# Side-chain replacements in a minibinder against a cyanobacterial PilT domain protein

Target, a PilT protein domain protein from Cyanophyceae: MLLIDTSIWIEVLRDKSKVKAKRLQTIIGDRNYYLPIFTKMELLQGCKNESEWGKINSYLAVQNYLEPDYNSIWENSARLYFELRRKGLTIRSNIDCGIAIVAMENNVILYHCDRDFEAIAKHTILRQKKLNLSQDVSS

Starting binder, 63 residues: KITFESLEEAYAFLKSIFVDDDPDEDDLEFVKVLLKIILKNNKKVLANVKFDEKAFEEFLKKQ

Predicted structure:
Amino acid sequence: MLLIDTSIWIEVLRDKSKVKAKRLQTIIGDRNYYLPIFTKMELLQGCKNESEWGKINSYLAVQNYLEPDYNSIWENSARLYFELRRKGLTIRSNIDCGIAIVAMENNVILYHCDRDFEAIAKHTILRQKKLNLSQDVSS
Amino acid sequence: KITFESLEEAYAFLKSIFVDDDPDEDDLEFVKVLLKIILKNNKKVLANVKFDEKAFEEFLKKQ
């Protein structure tokens, strides 16, 4: 099971040449994948107009999601961000801590193209794989 | 929750999202790749239709 971060979906959905989508297809292979529930918010908030909102919202409706423990996610995300900052790490997206927690709580590998997750993994039990969808690479 | 009664309906849905009035070959290939990714991962979106990879690949060739 894979968890595919927002950063990968942005790369794929922007790229109409099919190169990045095809590479993602090859990397996934026959494995099942999920989106973090926070990816709904991140993709929707990036929309520039109502037409794009409707299209992205429709795309998100056919996907499968992993969710955090809603009783604790906000405090745990704040705690993770606080601890990383005390170690000298400033995470550029407020949601990255939440996504990392979703991956850890669900025991899945987070696939991404955002170096902040590599930094998080150095200080947590996060399993992660950084992808480069701009190159001819195998999974 | 969205479900489709056929491969044709699922393909048309994704085309409506990602393809404008004058699609080129790359646009259609993008939609086909995304459809394959989604359907292999979420077979429940096909109501009352068993996913058959061979039949699906043949469907895609016709599109």

The site comprises helical target residues around Leu13, Ala21–Gln25 and Lys55–Val62, strand residues Tyr33 and Asn64, and nearby loops. The binder meets it mainly through two helices and their flanking loops. All structures and outcomes here are computed predictions, unverified by measurement. Each step modifies the parent sequence, the best design so far.

## 1. F13L/V33D

Binder Phe13, in helix 1, rests on target Ser58 and Val62; Val33, in helix 2, meets target Ala21, Lys22 and Gln25. The variant is predicted to bind far more weakly and is discarded. The binder shifts, its leucine retains only Ser58, and the aspartate makes no lasting contact. Lost nonpolar packing at either position could be responsible.

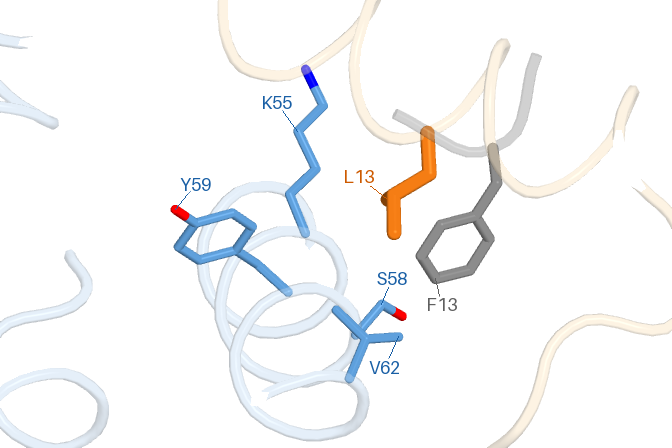
F13L beside target Ser58, Tyr59 and Val62, with the old side chain gray, the new one orange and target residues blue. Throughout, dashed lines are the polar contacts of just the one model drawn; the text follows the consensus of the predictions, so the two can differ.

## 2. F18Y/I37Y

Binder Phe18, in helix 1, contacts target Leu13 and Tyr59; Ile37, in helix 2, contacts target Gln25 and Tyr33. The pair greatly hurts predicted binding and is dropped. No reliable complex emerges, leaving crowding by either tyrosine as conjecture.

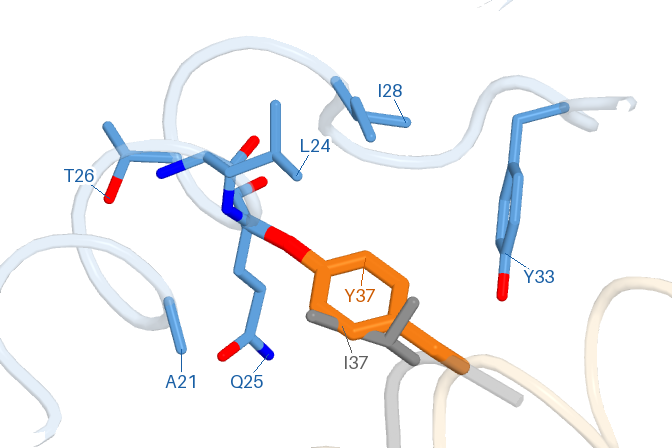
I37Y with target Leu24, Gln25, Ile28 and Tyr33.

## 3. I37M

Binder Ile37 lies against target Gln25 and Tyr33. This replacement seems to help binding in the model and enters the parent sequence. Methionine preserves those contacts and adds target Leu24, probably because its longer, flexible chain reaches further into the hydrophobic patch.

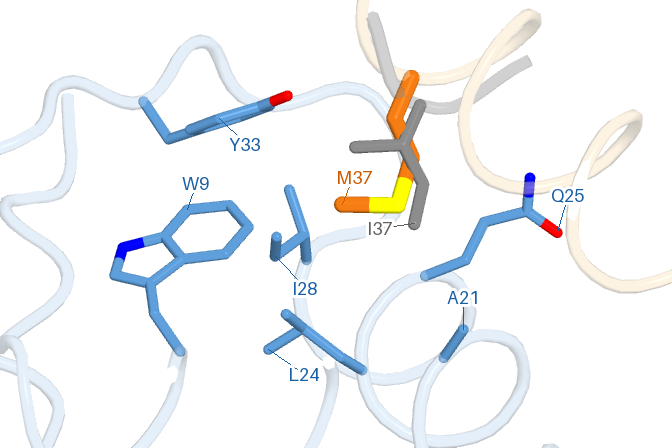
I37M with target Leu24, Gln25 and Tyr33.

## 4. F4G/D27S

Binder Phe4, in the opening loop, covers target Val62; Asp27, in helix 2, forms a salt bridge with target Lys18. Predicted affinity falls sharply, and the parent stands. Glycine loses contact, serine only grazes Lys18, and binder Ile2 and Ile38 also leave Val62. Removing the ring may loosen this hydrophobic cluster, though the lost charge could contribute.

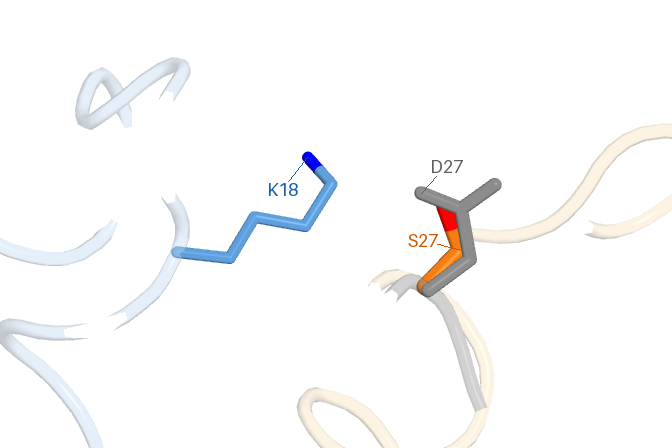
D27S with target Lys18.

## 5. F30Y

Binder Phe30, in helix 2, sits against target Lys18 and Ala21. The variant behaves in the model much like the parent, which is retained. Tyrosine keeps this packing and hydrogen-bonds to the backbone of target Val12, a gain perhaps offset by stripping water from the hydroxyl.

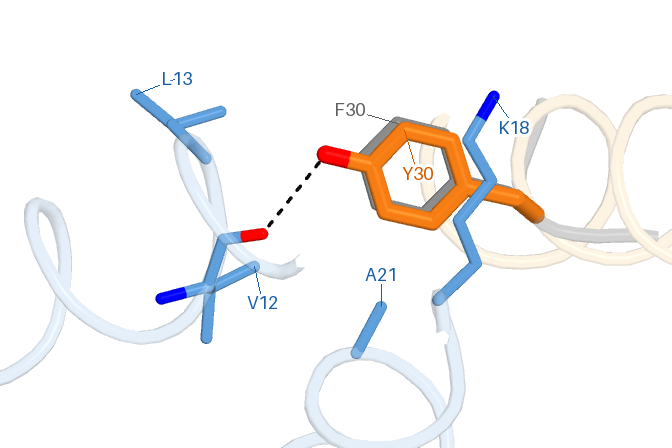
F30Y with target Val12, Lys18 and Ala21.

## 6. V33Y/N42S

Binder Val33 touches target Ala21, Lys22 and Gln25; loop residue Asn42 contacts target Asn64 and hydrogen-bonds to the Val62 backbone. Set against the parent, the variant is a much weaker predicted binder and is rejected. Tyrosine keeps valine's partners, while serine merely brushes target Asn32. The lost hydrogen bond and the added bulk are both plausible causes.

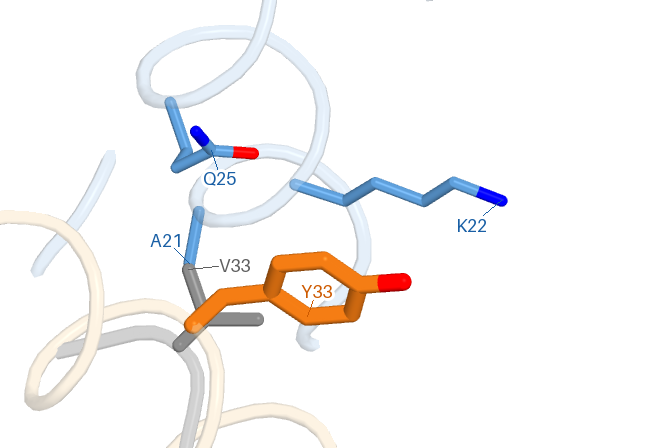
V33Y with target Ala21, Lys22 and Gln25.

## 7. V33M

Binder Val33 faces the target helix at Ala21, Lys22 and Gln25. The replacement severely hurts computed binding and is not kept. Methionine touches the same residues, but binder Phe13, Ile17 and Met37 lose target Val62, Tyr59 and Leu24, respectively. A longer chain here may prop the surfaces apart.

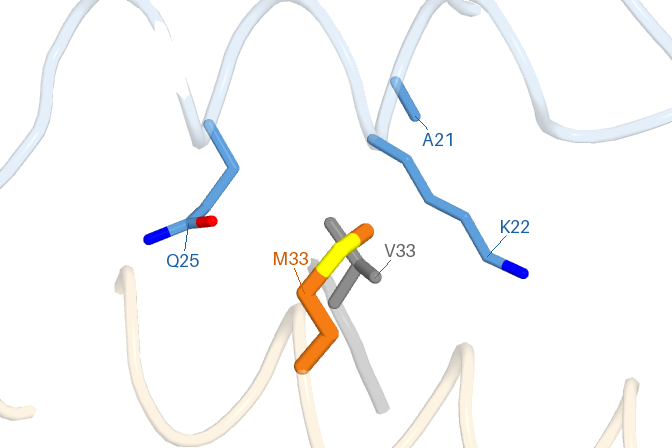
V33M with target Ala21, Lys22 and Gln25.

## 8. F18M/V33L

Binder Phe18 spans target Leu13 and Tyr59, and Val33 meets target Ala21, Lys22 and Gln25. The pair appears very damaging to predicted binding and is discarded. Methionine loses Leu13; leucine keeps valine's partners, but packing elsewhere on target Leu24, Tyr59 and Val62 thins. This resembles step 7, although the missing ring may also matter.

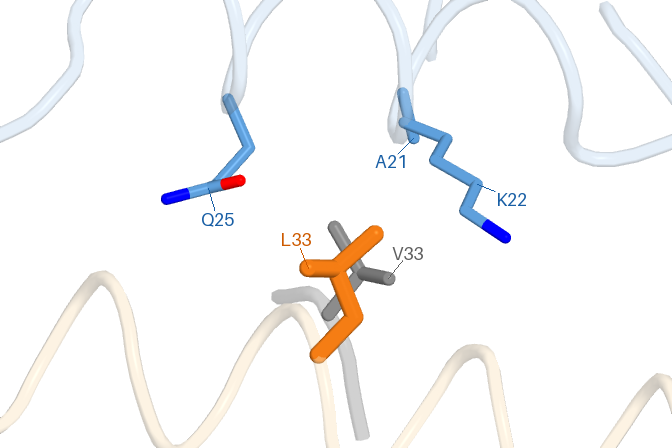
V33L with target Ala21, Lys22 and Gln25.

## 9. D27I/K36N

Binder Asp27 pairs with target Lys18, while Lys36, in helix 2, grazes target Gln25. Predicted affinity stays about level, and the parent remains. Isoleucine lies against Lys18 and asparagine hydrogen-bonds to Gln25. These contacts may compensate for the lost salt bridges of Asp27 and of binder Lys40 with target Asp30.

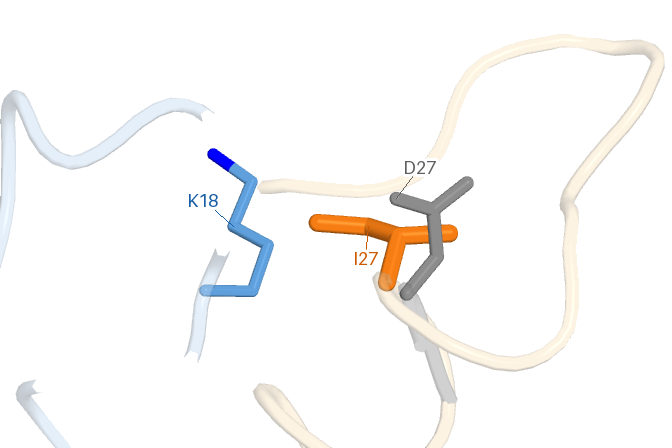
D27I with target Lys18.

## 10. I17F/I38V

Binder Ile17, in helix 1, contacts target Lys55, Ser58 and Tyr59; Ile38, in helix 2, contacts target Tyr59 and Val62. The variant behaves as a poorer binder in the model and is dropped. Valine keeps its predecessor's partners, but phenylalanine loses Tyr59, and binder Phe13 and Phe18 also shed contacts. The ring may seat helix 1 less well, though the replacements are not separated.

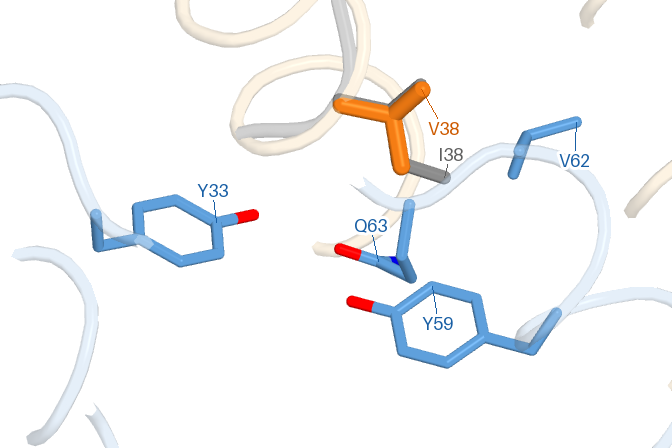
I38V with target Tyr59, Val62 and Gln63.

## 11. S16P/I38G

Binder Ser16, in helix 1, skims target Lys55, and Ile38 rests on target Tyr59 and Val62. The variant is expected to bind more weakly than the parent, which stays. Proline still skims Lys55, while glycine only brushes target Tyr33. Both tend to destabilize helices, and glycine probably leaves a cavity.

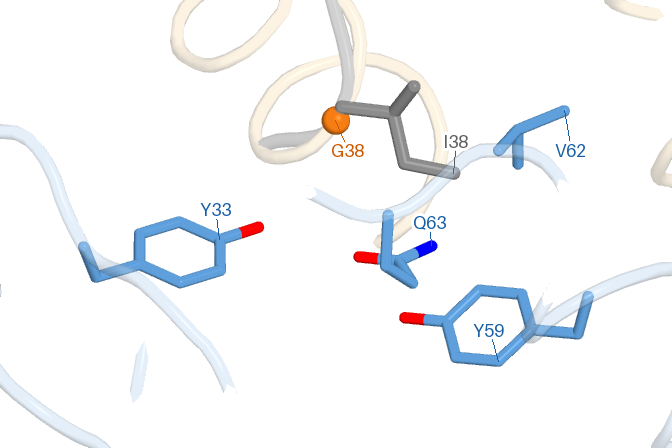
I38G with target Tyr33, Tyr59 and Val62.

## 12. K36P/M37I

Binder Lys36 grazes target Gln25, and Met37 contacts target Leu24, Gln25 and Tyr33. The pair badly hurts predicted binding and is rejected. No dependable binding mode is found. Since the starting design accommodates Ile37, disruption of helix 2 by proline is the likelier cause.

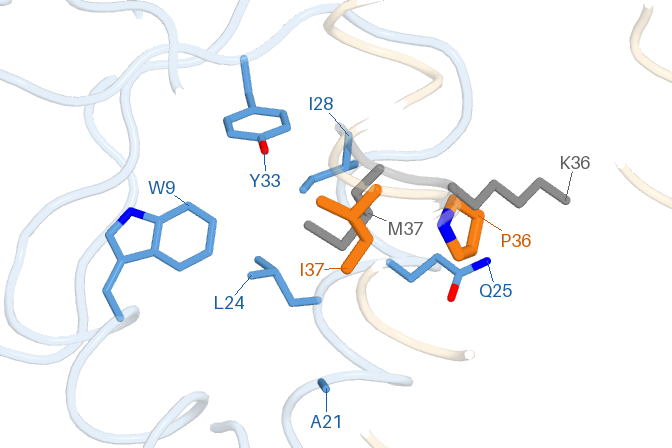
K36P/M37I with target Leu24, Gln25 and Tyr33.

## 13. D27E/V33F

Binder Asp27 bridges to target Lys18, and Val33 adjoins target Ala21, Lys22 and Gln25. These replacements seem very harmful to modelled binding and are not kept. The binder cannot be placed with confidence. Glutamate preserves the charge, so suspicion falls on the bulk of phenylalanine.

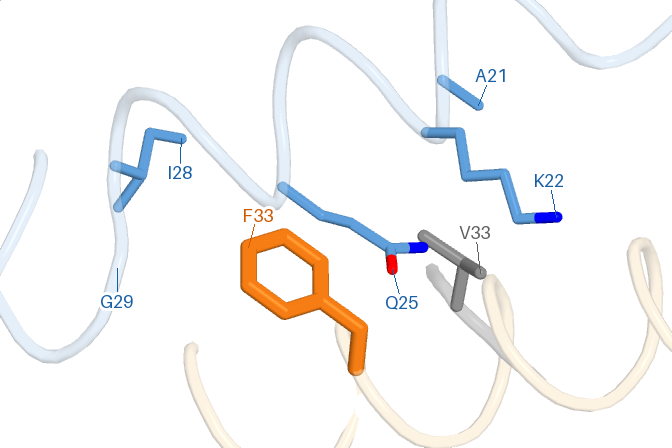
V33F with target Ala21, Lys22 and Gln25.

## 14. D27E/V33S

The same binder residues change: Asp27 at target Lys18, and Val33 at target Ala21, Lys22 and Gln25. Predicted affinity is essentially unchanged, and the parent continues. Glutamate contacts Lys18 without a salt bridge, and serine keeps Ala21 and Lys22. Because step 13 shares D27E, the difference lies at binder position 33, which appears to need a small side chain.

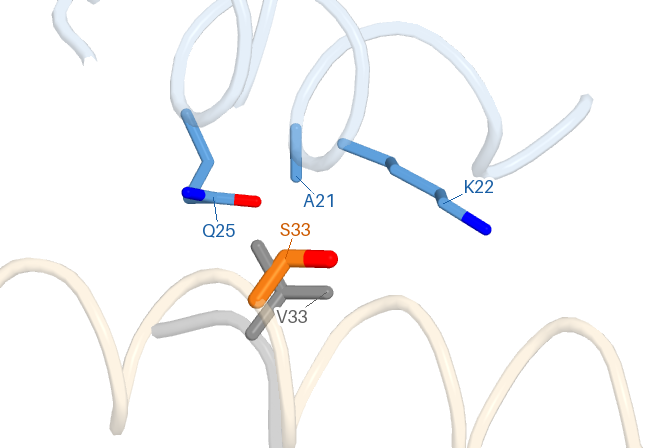
V33S with target Ala21, Lys22 and Gln25.

## 15. D27Q/F30I

Binder Asp27 and Phe30 both contact target Lys18, and Phe30 also covers target Ala21. The variant behaves as a severely compromised binder in the model and is discarded. Glutamine makes no stable contact, while isoleucine keeps the ring's partners. Steps 9 and 14 tolerate losing the salt bridge, so the missing aromatic surface may matter more.

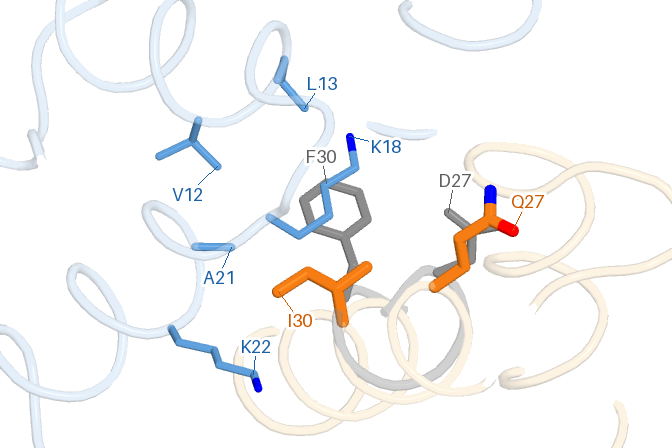
D27Q/F30I with target Val12, Lys18 and Ala21.

## 16. N41Y/V45L

Binder Asn41, ending helix 2, lies on target Tyr33 and hydrogen-bonds to its backbone; loop residue Val45 touches target Val62. Relative to the parent, the variant is a weaker predicted binder and is dropped. Leucine keeps Val62. Tyrosine spreads across target Asp30–Tyr33 and bonds to the Gly29 backbone instead, while binder Ile38 loses target Tyr59. The original hydrogen bond may be worth more than this wider contact.

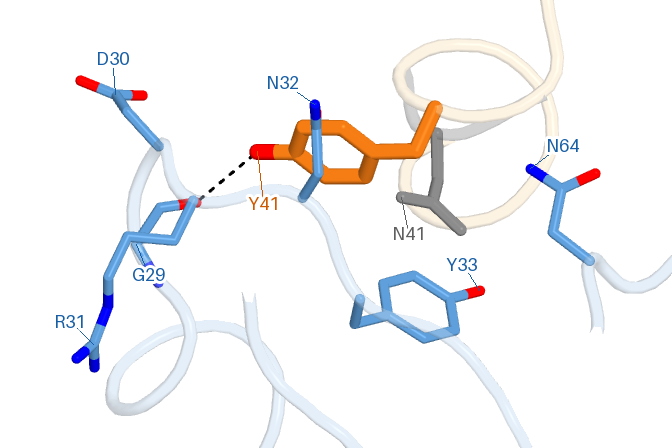
N41Y with target Gly29, Asp30, Arg31, Asn32 and Tyr33.

## 17. K36Y/I38T

Binder Lys36 has little contact with target Gln25, and Ile38 meets target Tyr59 and Val62. The pair helps predicted binding, and both replacements join the parent sequence. Tyrosine lies against Gln25; threonine gives up Tyr59, keeps Val62 and hydrogen-bonds to target Gln63. Binder Met37 gains a backbone hydrogen bond to target Tyr33. Either replacement could supply the benefit, which comes despite binder Glu53 nearing the like-charged target Asp30.

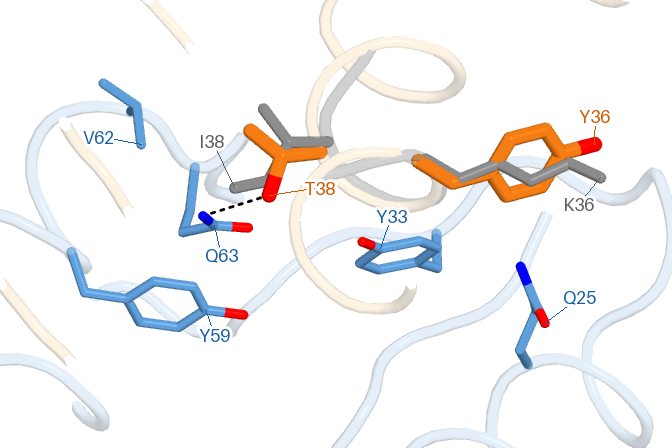
K36Y/I38T with target Gln25, Tyr59, Val62 and Gln63.

## 18. F13Y/V45L

Binder Phe13 covers target Ser58 and Val62, and Val45 also touches Val62. The pair seems to strengthen modelled binding and is carried forward. Both positions keep their partners, and tyrosine adds a hydrogen bond to the Ser58 backbone. That bond is a plausible source of the gain, but neither replacement is tested alone.

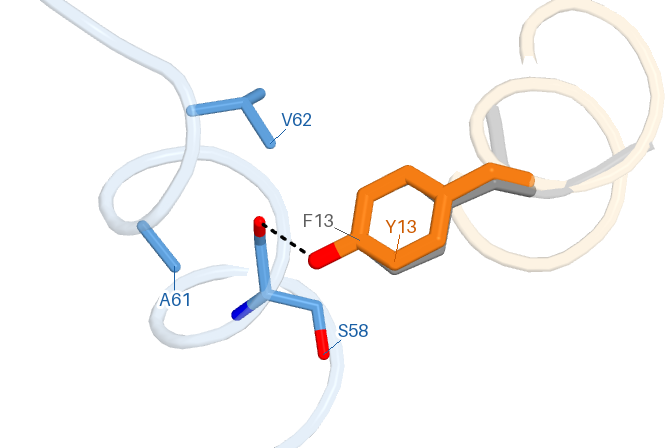
F13Y with target Ser58, Ala61 and Val62.

## The final design and the target's preferences

The best design carries F13Y/K36Y/I37M/I38T/V45L. It has a confidently modelled interface and is predicted to bind far better than the starting binder.

Final sequence: KITFESLEEAYAYLKSIFVDDDPDEDDLEFVKVLLYMTLKNNKKLLANVKFDEKAFEEFLKKQ

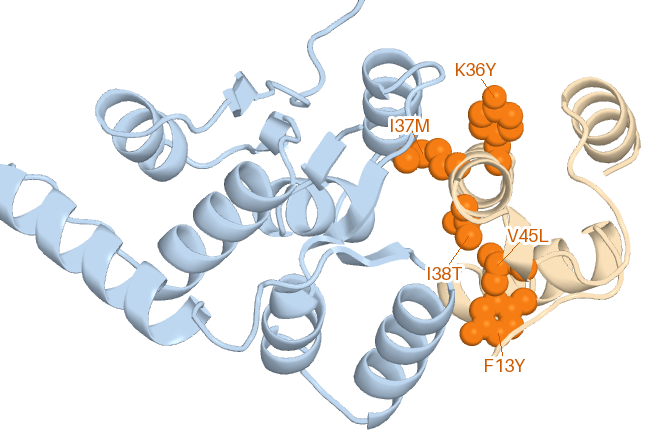
The final complex, with the target pale blue, the binder pale orange and side chains that differ from the start as orange spheres.

The predictions favor hydrophobic cover around target Ser58, Tyr59 and Val62, supplied by binder Phe4, Tyr13, Ile17 and Leu45, with Phe18 extending to target Leu13. Along helix 2, they favor an aromatic ring at position 30, a small uncharged residue at 33 and methionine at 37, with Tyr36 and Thr38 beneficial as a pair. Binder Asn41 and Asn42 provide hydrogen bonds to the target backbone and appear worth retaining, while position 27 can accept isoleucine or glutamate.

The clearest thing to avoid is a side chain larger than valine at binder position 33. Evidence from paired replacements also argues against aspartate there, proline or glycine within the contacting helices, and removal of the rings at positions 4, 13, 18 and 30.